Interviewer: The starting design is a 69-residue minibinder against a DeoR-like transcriptional repressor C-terminal sensor domain-containing protein from Streptomyces.

Target: MPPDEGTARLERRTFDRVFLGADGVTAEDGICEADIRQTRLKELMTRRSDRVYLLVHAAKIGRRPFHAWAPMPPKWTLVTDDSATDADLDPFRAKGIDVVVTDENGDDISGRRS

Starting design: PLSWREQLERAFSGSAGSPAARTARAFALRVARDLAEEEERRRRRRPIRIYPVPDSDDDEPVVAIRYRR

Predicted complex (target, then binder):
Amino acid sequence: MPPDEGTARLERRTFDRVFLGADGVTAEDGICEADIRQTRLKELMTRRSDRVYLLVHAAKIGRRPFHAWAPMPPKWTLVTDDSATDADLDPFRAKGIDVVVTDENGDDISGRRS
Amino acid sequence: PLSWREQLERAFSGSAGSPAARTARAFALRVARDLAEEEERRRRRRPIRIYPVPDSDDDEPVVAIRYRR
């Protein structure tokens, strides 16, 4: 197995799946990070991935804690916990973004929560 | 050397975080593992590359997965 090339080459690669976090996320603005270098890296990785998953606590949805932002690709999946409300999630659904609400086992309950 | 399963578990491990963070990570781990197991069944143990990316917030890891021949 060839060695992992490391961090300096990530922006030149394609991926089957990427799983990210963020400090905040909105449907309009994408993801927010304290470190602008992280926003650039995540934007590049998401543009080069077949499937993109953002994994955030419900409390980070709709938040703008910092000023550095990365747009998300047109199609991605928001994964969050069951404390997220429909008011939190509906803006993403309206833009056609897939939403997954999980239970403690990681099972998708977004279709049957209510 | 770590197996691909151990590499995935390490990539999605972090500080314990809130219960919500753990459930989101559990979902991501399950999706990543299911994909890798399907590829293993189809390709007879094809190598998987895991690209953990450092993040200032350890609750939500950044992980990219690529399959190679």
């Amino acid at each position: 197995m060839p060695p992992d090339e490391g961090t300096a080459r990530l922006e030149r690669r394609t991926f089957d799946r990427v799983f990210l976090g963020a400090d905040g996320v909105t449907a309009e603005d994408g993801i927010c990070e304290a470190d602008i270098r992280q926003t650039r890296l995540k934007e590049l990785m998401t543009r080069r991935s077949d499937r993109v998953y953002l994994l955030v606590h419900a409390a980070k949805i709709g938040r703008r804690p910092f000023h550095a932002w990365a747009p998300m690709p047109p199609k991605w999946t928001l994964v969050t916990d069951d404390s997220a409300t429909d008011a939190d999630l509906d803006p993403f659904r309206a833009k056609g973004i897939d939403v997954v609400v999980t239970d403690e086992n990681g099972d998708d309950i977004s279709g049957r929560r209510s | 050397p770590l197996s691909w399963r151990e590499q995935l578990e390490r990539a999605f491990s972090g500080s314990a975080g809130s219960p919500a963070a753990r459930t989101a990570r559990a979902f991501a781990l399950r999706v990543a593992r299911d994909l890798a197991e399907e590829e293993e069944r189809r390709r007879r143990r094809r190598p998987i590359r895991i690209y953990p990316v450092p993040d200032s917030d350890d609750d939500e890891p950044v992980v990219a997965i690529r399959y190679r021949r």

How does it sit?

Designer: The binder's second helix lies across the target's Phe19, Leu55 and Val79, while its second strand pairs, backbone to backbone, with the target's Asp16, Arg17 and Phe19. All structures and binding effects here are computed, and however plausible, none is measured.

Interviewer: The first step changes the binder's alanine 64, which rests on the target's Phe15, to arginine. True or false: this costs some binding.

Designer: True, binding is predicted to drop, so alanine stays. The variant finds no reliable pose. A long, charged side chain probably fits poorly where the strands pair.

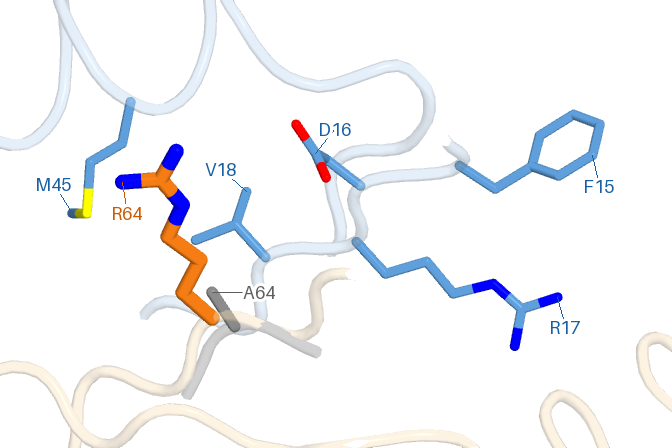
Alanine 64 to arginine near the target's Phe15, Arg17 and Val18, with the old side chain gray, the new one orange and target residues blue. Throughout, dashed lines are the polar contacts of just the one model drawn; the discussion ignores those that don't recur across predictions.

Interviewer: Next is alanine 28 to histidine. The alanine sits against the target's Phe19 and Leu55. Does complementarity improve?

Designer: No, predicted binding worsens, and the edit is dropped. Again the placement is uncertain. I infer that this hydrophobic spot has little room for a larger, polar group.

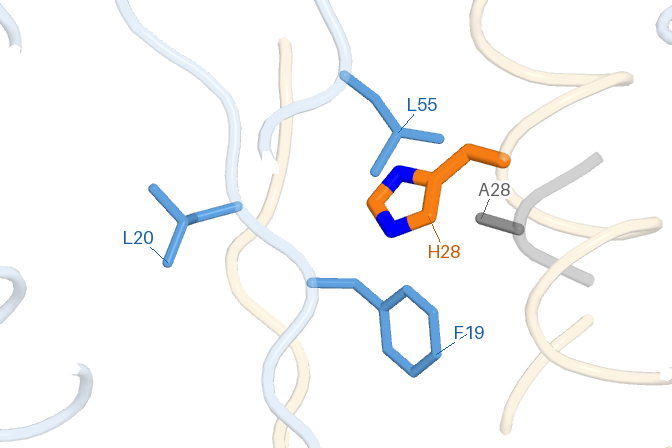
Alanine 28 to histidine beside the target's Phe19, Leu20 and Leu55.

Interviewer: Alanine 24 only grazes the target's Leu55. Does alanine 24 to isoleucine weaken or strengthen the association?

Designer: It strengthens it in the prediction, making this the best design so far. Isoleucine packs against the target's Leu55, Val56, His57, Thr80 and Asp81, apparently filling space that alanine leaves empty. The binder's Pro61 also gains a backbone hydrogen bond to the target's Gly21.

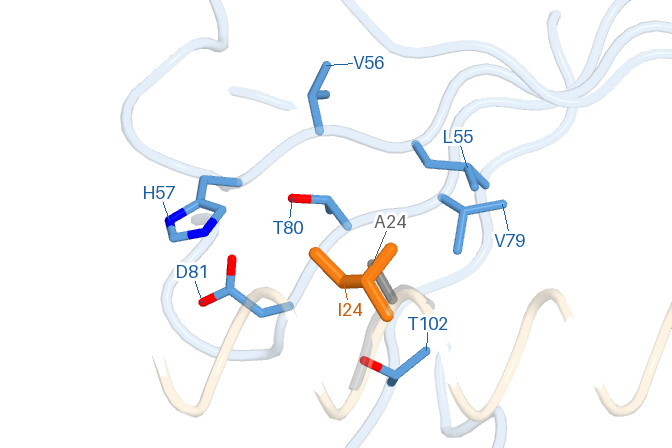
Alanine 24 to isoleucine among the target's Leu55, Val56, His57, Thr80 and Asp81.

Interviewer: With Ile24 in place, what's the verdict on alanine 21 to methionine? That alanine has no lasting contact with the target.

Designer: Favorable: stronger computed binding, so we keep it. Methionine reaches the target's Val56 and His57. Its flexible, nonpolar chain likely extends the packing around the binder's Ile24, although the bond from Pro61 disappears.

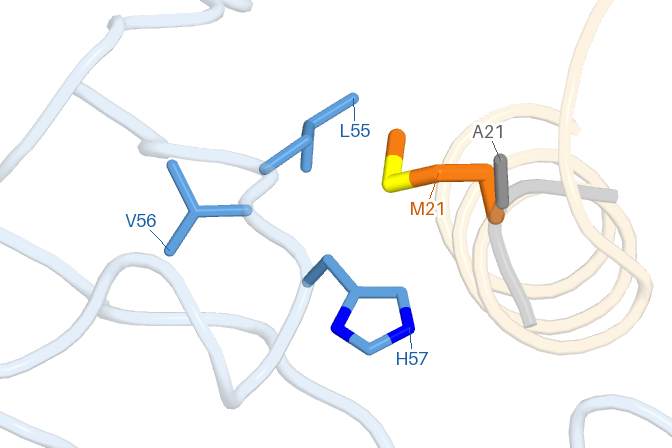
Alanine 21 to methionine near the target's Leu55, Val56 and His57.

Interviewer: Now serine 18 to threonine, phenylalanine 27 to tyrosine, alanine 32 to methionine and aspartate 55 to proline, together. On the target, the serine brushes His57 and the aspartate Gln38; the phenylalanine packs against Val79, Val100, Thr102 and Asp108, and the alanine against Phe19. True or false: binding suffers.

Designer: True, as predicted, and none is kept. Tyrosine loses the target's Asp108, methionine adds its Arg17, threonine still skims its His57, and proline makes no steady contact. No single edit can be blamed.

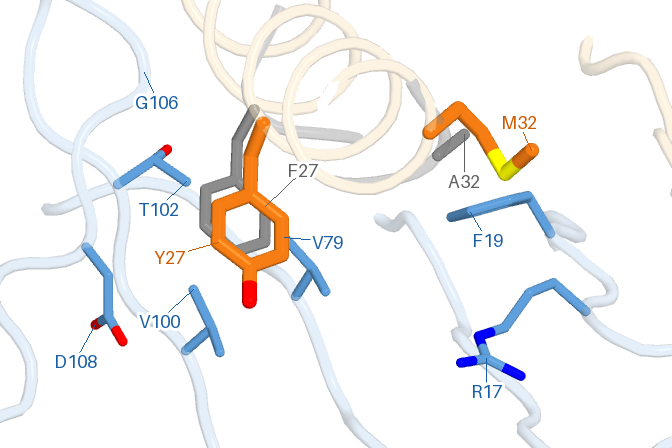
Phenylalanine 27 to tyrosine and alanine 32 to methionine, with the target's Arg17, Phe19, Val79, Val100 and Thr102.

Interviewer: Do tyrosine 51 to proline and alanine 64 to valine improve the fit? The tyrosine lies on the target's Leu10, Arg13 and Phe15, and the alanine on Phe15.

Designer: No, modelled binding worsens, so both are discarded. Valine adds the target's Val18, but proline holds none of the tyrosine's contacts. Proline also lacks the backbone NH used in strand pairing, which makes it a suspect, though the edits aren't separated.

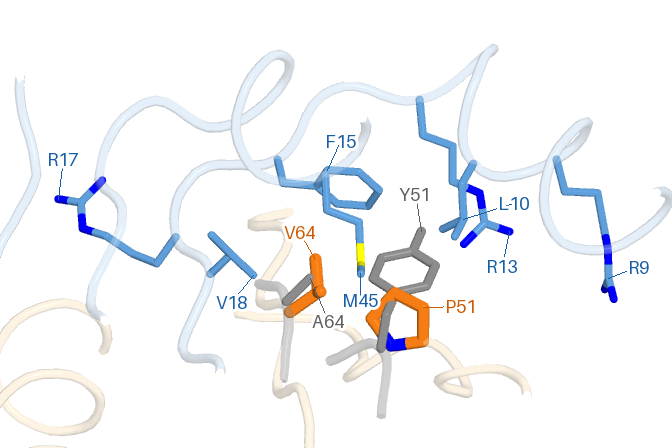
Tyrosine 51 to proline and alanine 64 to valine near the target's Leu10, Arg13, Phe15 and Val18.

Interviewer: Ile24 currently touches the target's Leu55, His57, Val79, Thr80 and Asp81. Is the association weaker or stronger with isoleucine 24 to arginine?

Designer: Far weaker by prediction, so isoleucine remains. No dependable pose emerges. Despite the aspartate nearby, the site seems to favor compact nonpolar packing over a long, charged chain.

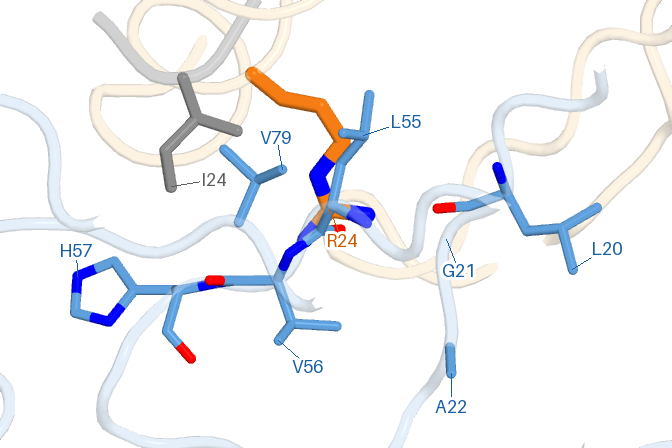
Isoleucine 24 to arginine, laid onto the earlier design's pose, near the target's Leu55, His57 and Val79.

Interviewer: And the verdict on isoleucine 24 to valine, at that same site, with alanine 64 to glycine, over the target's Phe15?

Designer: Indifferent: no real predicted change, and neither is adopted. Valine holds the isoleucine's partners except the target's His57, while glycine only skims the surface around Phe15. Valine's similar branched shape probably preserves most of the packing.

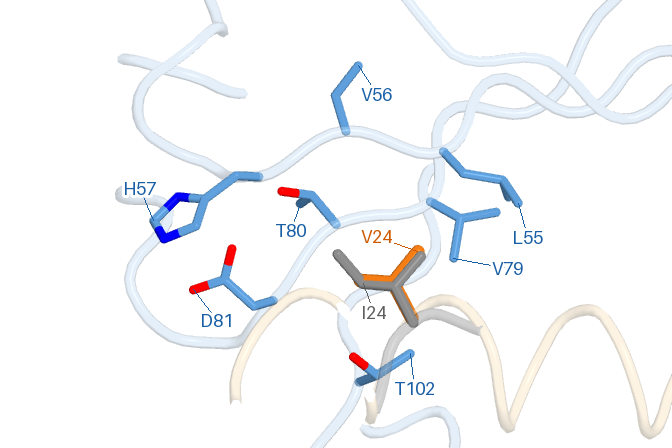
Isoleucine 24 to valine among the target's Leu55, His57, Val79, Thr80 and Asp81.

Interviewer: Take phenylalanine 27 to histidine with serine 56 to glutamate. The ring meets the target's Val79, Val100, Thr102 and Asp108, and the serine grazes Gln38. True or false: some binding is lost.

Designer: False; predicted binding is retained, though the pair isn't carried forward. Histidine gives up the target's Val79 and Asp108 but hydrogen-bonds to its Gly106 backbone, perhaps an even trade. Glutamate finds no stable partner.

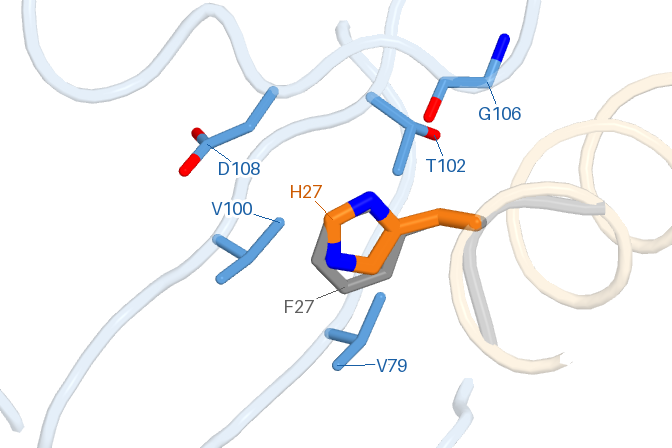
Phenylalanine 27 to histidine near the target's Val79, Val100, Thr102 and Gly106.

Interviewer: Does serine 56 to lysine, alone, improve on that faint contact with the target's Gln38?

Designer: No, computed binding is about the same, and serine stays. Lysine lands near the target's Arg37, a like charge, without evident cost. This loop position probably contributes little.

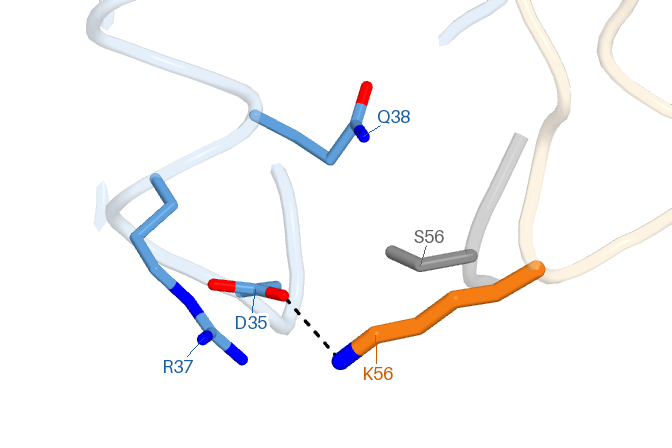
Serine 56 to lysine near the target's Asp35, Arg37 and Gln38.

Interviewer: Pro61 now has no consistent target contact. Does proline 61 to leucine loosen or tighten the association?

Designer: It is predicted to tighten it, giving a new best design so far. Leucine forms a backbone hydrogen bond with the target's Gly21, and the binder's Val62 trades the target's Leu20 for Lys42 and Met45. Removing proline's constraint may let the loop settle where it enters the strand.

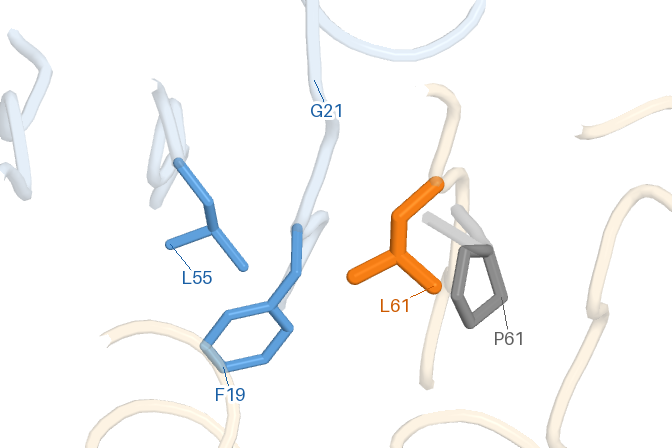
Proline 61 to leucine beside the target's Phe19, Gly21 and Leu55.

Interviewer: What's the verdict on tyrosine 67 to asparagine? The tyrosine packs on the target's Asp16 and bonds to it through the backbone.

Designer: Unfavorable: weaker predicted binding, so tyrosine stays. Asparagine keeps both interactions and even adds a hydrogen bond to Asp16, so its contacts don't explain the loss. Tyrosine's longer reach may matter.

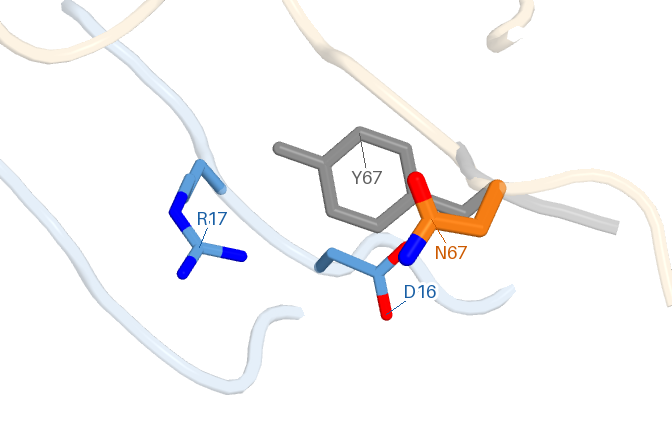
Tyrosine 67 to asparagine beside the target's Asp16 and Arg17.

Interviewer: Arg66 sits near the target's Arg13, another positive charge. True or false: arginine 66 to lysine costs binding.

Designer: False; the prediction is essentially level, and arginine is retained. Lysine hydrogen-bonds to the target's Thr14 and no longer sits close to Arg13. Either long, basic side chain seems acceptable here.

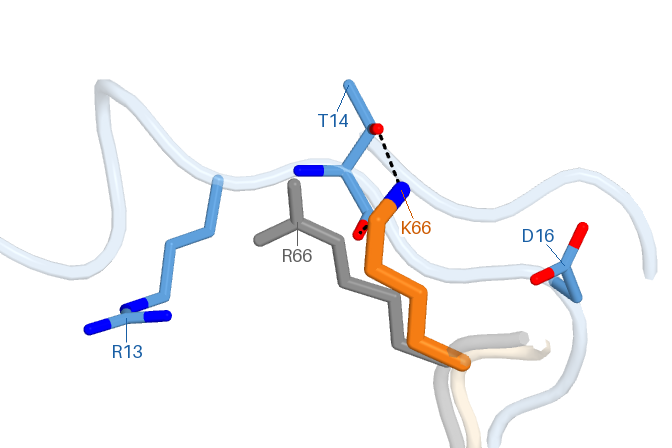
Arginine 66 to lysine near the target's Arg13, Thr14 and Asp16.

Interviewer: Is complementarity improved by alanine 20 to valine with isoleucine 48 to threonine? The alanine touches the target's His57 and Asp81; the isoleucine has no steady contact.

Designer: Yes, modelled binding improves, and both join the best design so far. Valine has the same partners, perhaps fitting them more snugly, and threonine stays off the target. Elsewhere, the binder's Arg45 gains a salt bridge to the target's Asp16, and the binder's Arg66 bonds to the target's Thr14 backbone. The credit can't be divided between the edits.

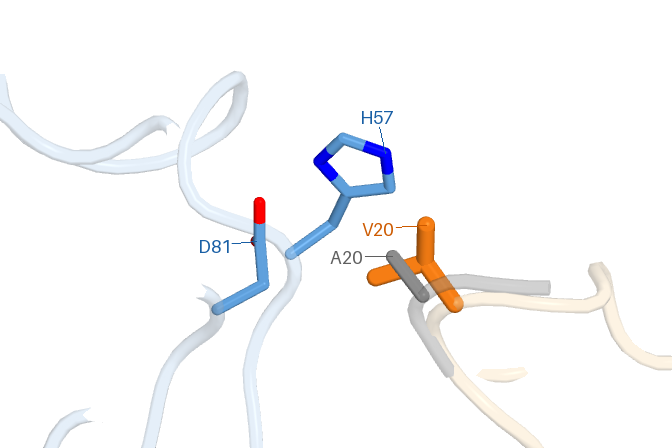
Alanine 20 to valine beside the target's His57 and Asp81.

Interviewer: Next come threonine 23 to alanine, phenylalanine 27 to histidine, aspartate 59 to serine and valine 63 to isoleucine. On the target, the threonine touches Glu104 and Asn105, and the phenylalanine Val79, Val100, Thr102 and Gly106. The aspartate brushes Gly21 and Lys60, and the valine's backbone pairs with Phe19. Weaker or stronger?

Designer: Stronger, by prediction, and all four are carried forward. Serine packs on the target's Ala22 and Asp23, with hydrogen bonds to Asp23 and Lys42. Histidine again bonds to the target's Gly106 backbone, alanine keeps its Glu104, and isoleucine preserves the strand pairing. A neutral serine plausibly suits Asp23 better than another acid does, but no edit is isolated, and histidine appeared earlier without a gain.

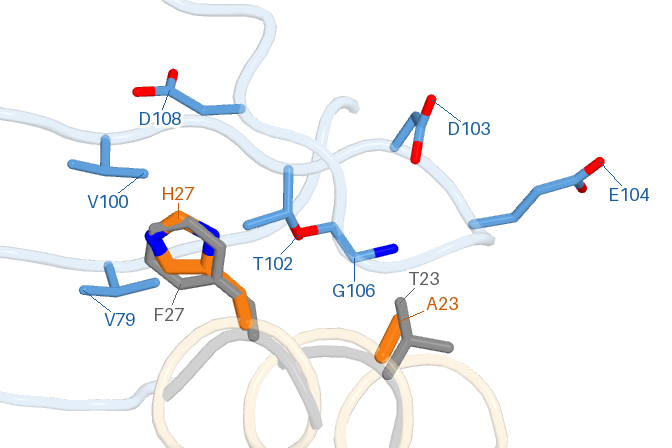
Phenylalanine 27 to histidine and threonine 23 to alanine near the target's Val100, Thr102, Glu104 and Gly106.

Interviewer: Tyr67 now packs against and hydrogen-bonds with both Asp16 and Arg17 of the target. Your verdict on tyrosine 67 to phenylalanine?

Designer: Unfavorable: binding is expected to weaken, so we keep tyrosine. Phenylalanine holds the target's Asp16 but loses Arg17 entirely. Taken with the asparagine result, this suggests the position needs a hydroxyl held out on a ring.

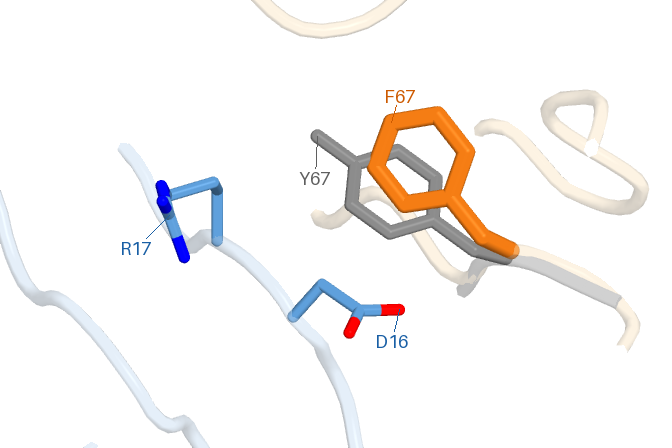
Tyrosine 67 to phenylalanine beside the target's Asp16 and Arg17.

Interviewer: Glu60 makes only glancing contact with the target's Gln38 and Lys42. True or false: glutamate 60 to serine sacrifices binding.

Designer: False; computed binding holds, and the design stays as it is. Serine skims the same residues, so the charge probably does little here.

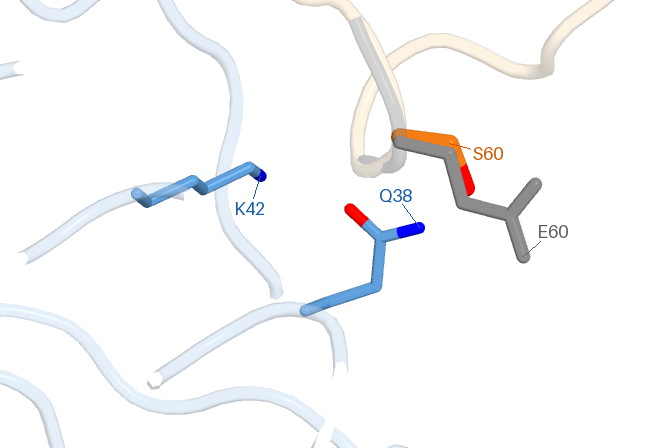
Glutamate 60 to serine near the target's Gln38 and Lys42.

Interviewer: Does alanine 28 to glutamine improve the fit where alanine meets the target's Phe19 and Leu55?

Designer: No, predicted binding is much worse, and alanine stays. Glutamine touches the target's Leu55 and Val79 but leaves Phe19, while the binder's Val31 and Leu35 lose the target's Tyr53. As with histidine, a larger polar group seems not to fit, here probably shifting the helix.

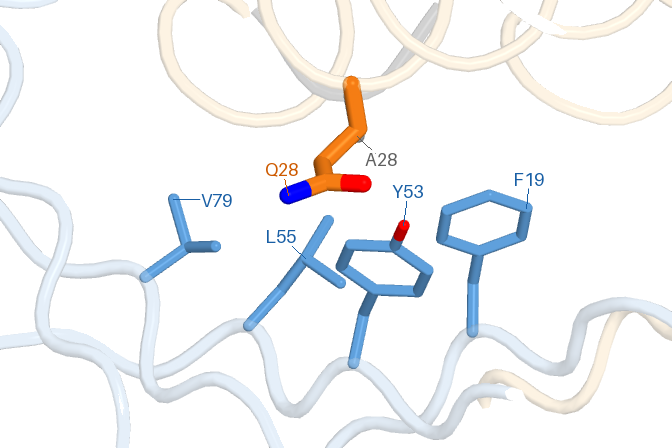
Alanine 28 to glutamine among the target's Phe19, Tyr53, Leu55 and Val79.

Interviewer: Which design is best overall?

Designer: The one carrying Val20, Met21, Ala23, Ile24, His27, Thr48, Ser59, Leu61 and Ile63. It is predicted to bind far better than the start, with a confidently modelled interface.

Final design: PLSWREQLERAFSGSAGSPVMRAIRAHALRVARDLAEEEERRRRRRPTRIYPVPDSDDSELVIAIRYRR

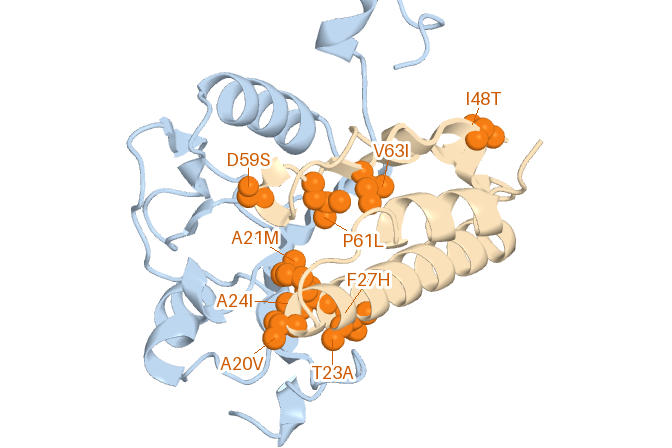
The whole final complex, with the target pale blue, the binder pale orange and side chains that differ from the start as orange spheres.

Interviewer: So what does this target want from a binder?

Designer: The predictions favor a closely packed helix beside a paired strand. On the binder's helix, they favor methionine at 21 and a branched hydrophobic residue at 24, covering the target's surface around Leu55 and His57, with alanine at 28 over its Phe19. Histidine at 27 and serine at 59 supply hydrogen bonds, though their benefit appears only in combination with other edits.

The binder's residues 61 to 65 should follow the target's backbone from Gly21 to Asp16, with leucine preferred to proline at 61 and a small residue at 64. Tyrosine is favored at 67, reaching the target's Arg17, and is probably worth keeping at 51. Binder positions 56, 60 and 66 tolerate the edits tried. The predictions argue against arginine at 24 or 64, larger polar residues at 28, and trimming Tyr67.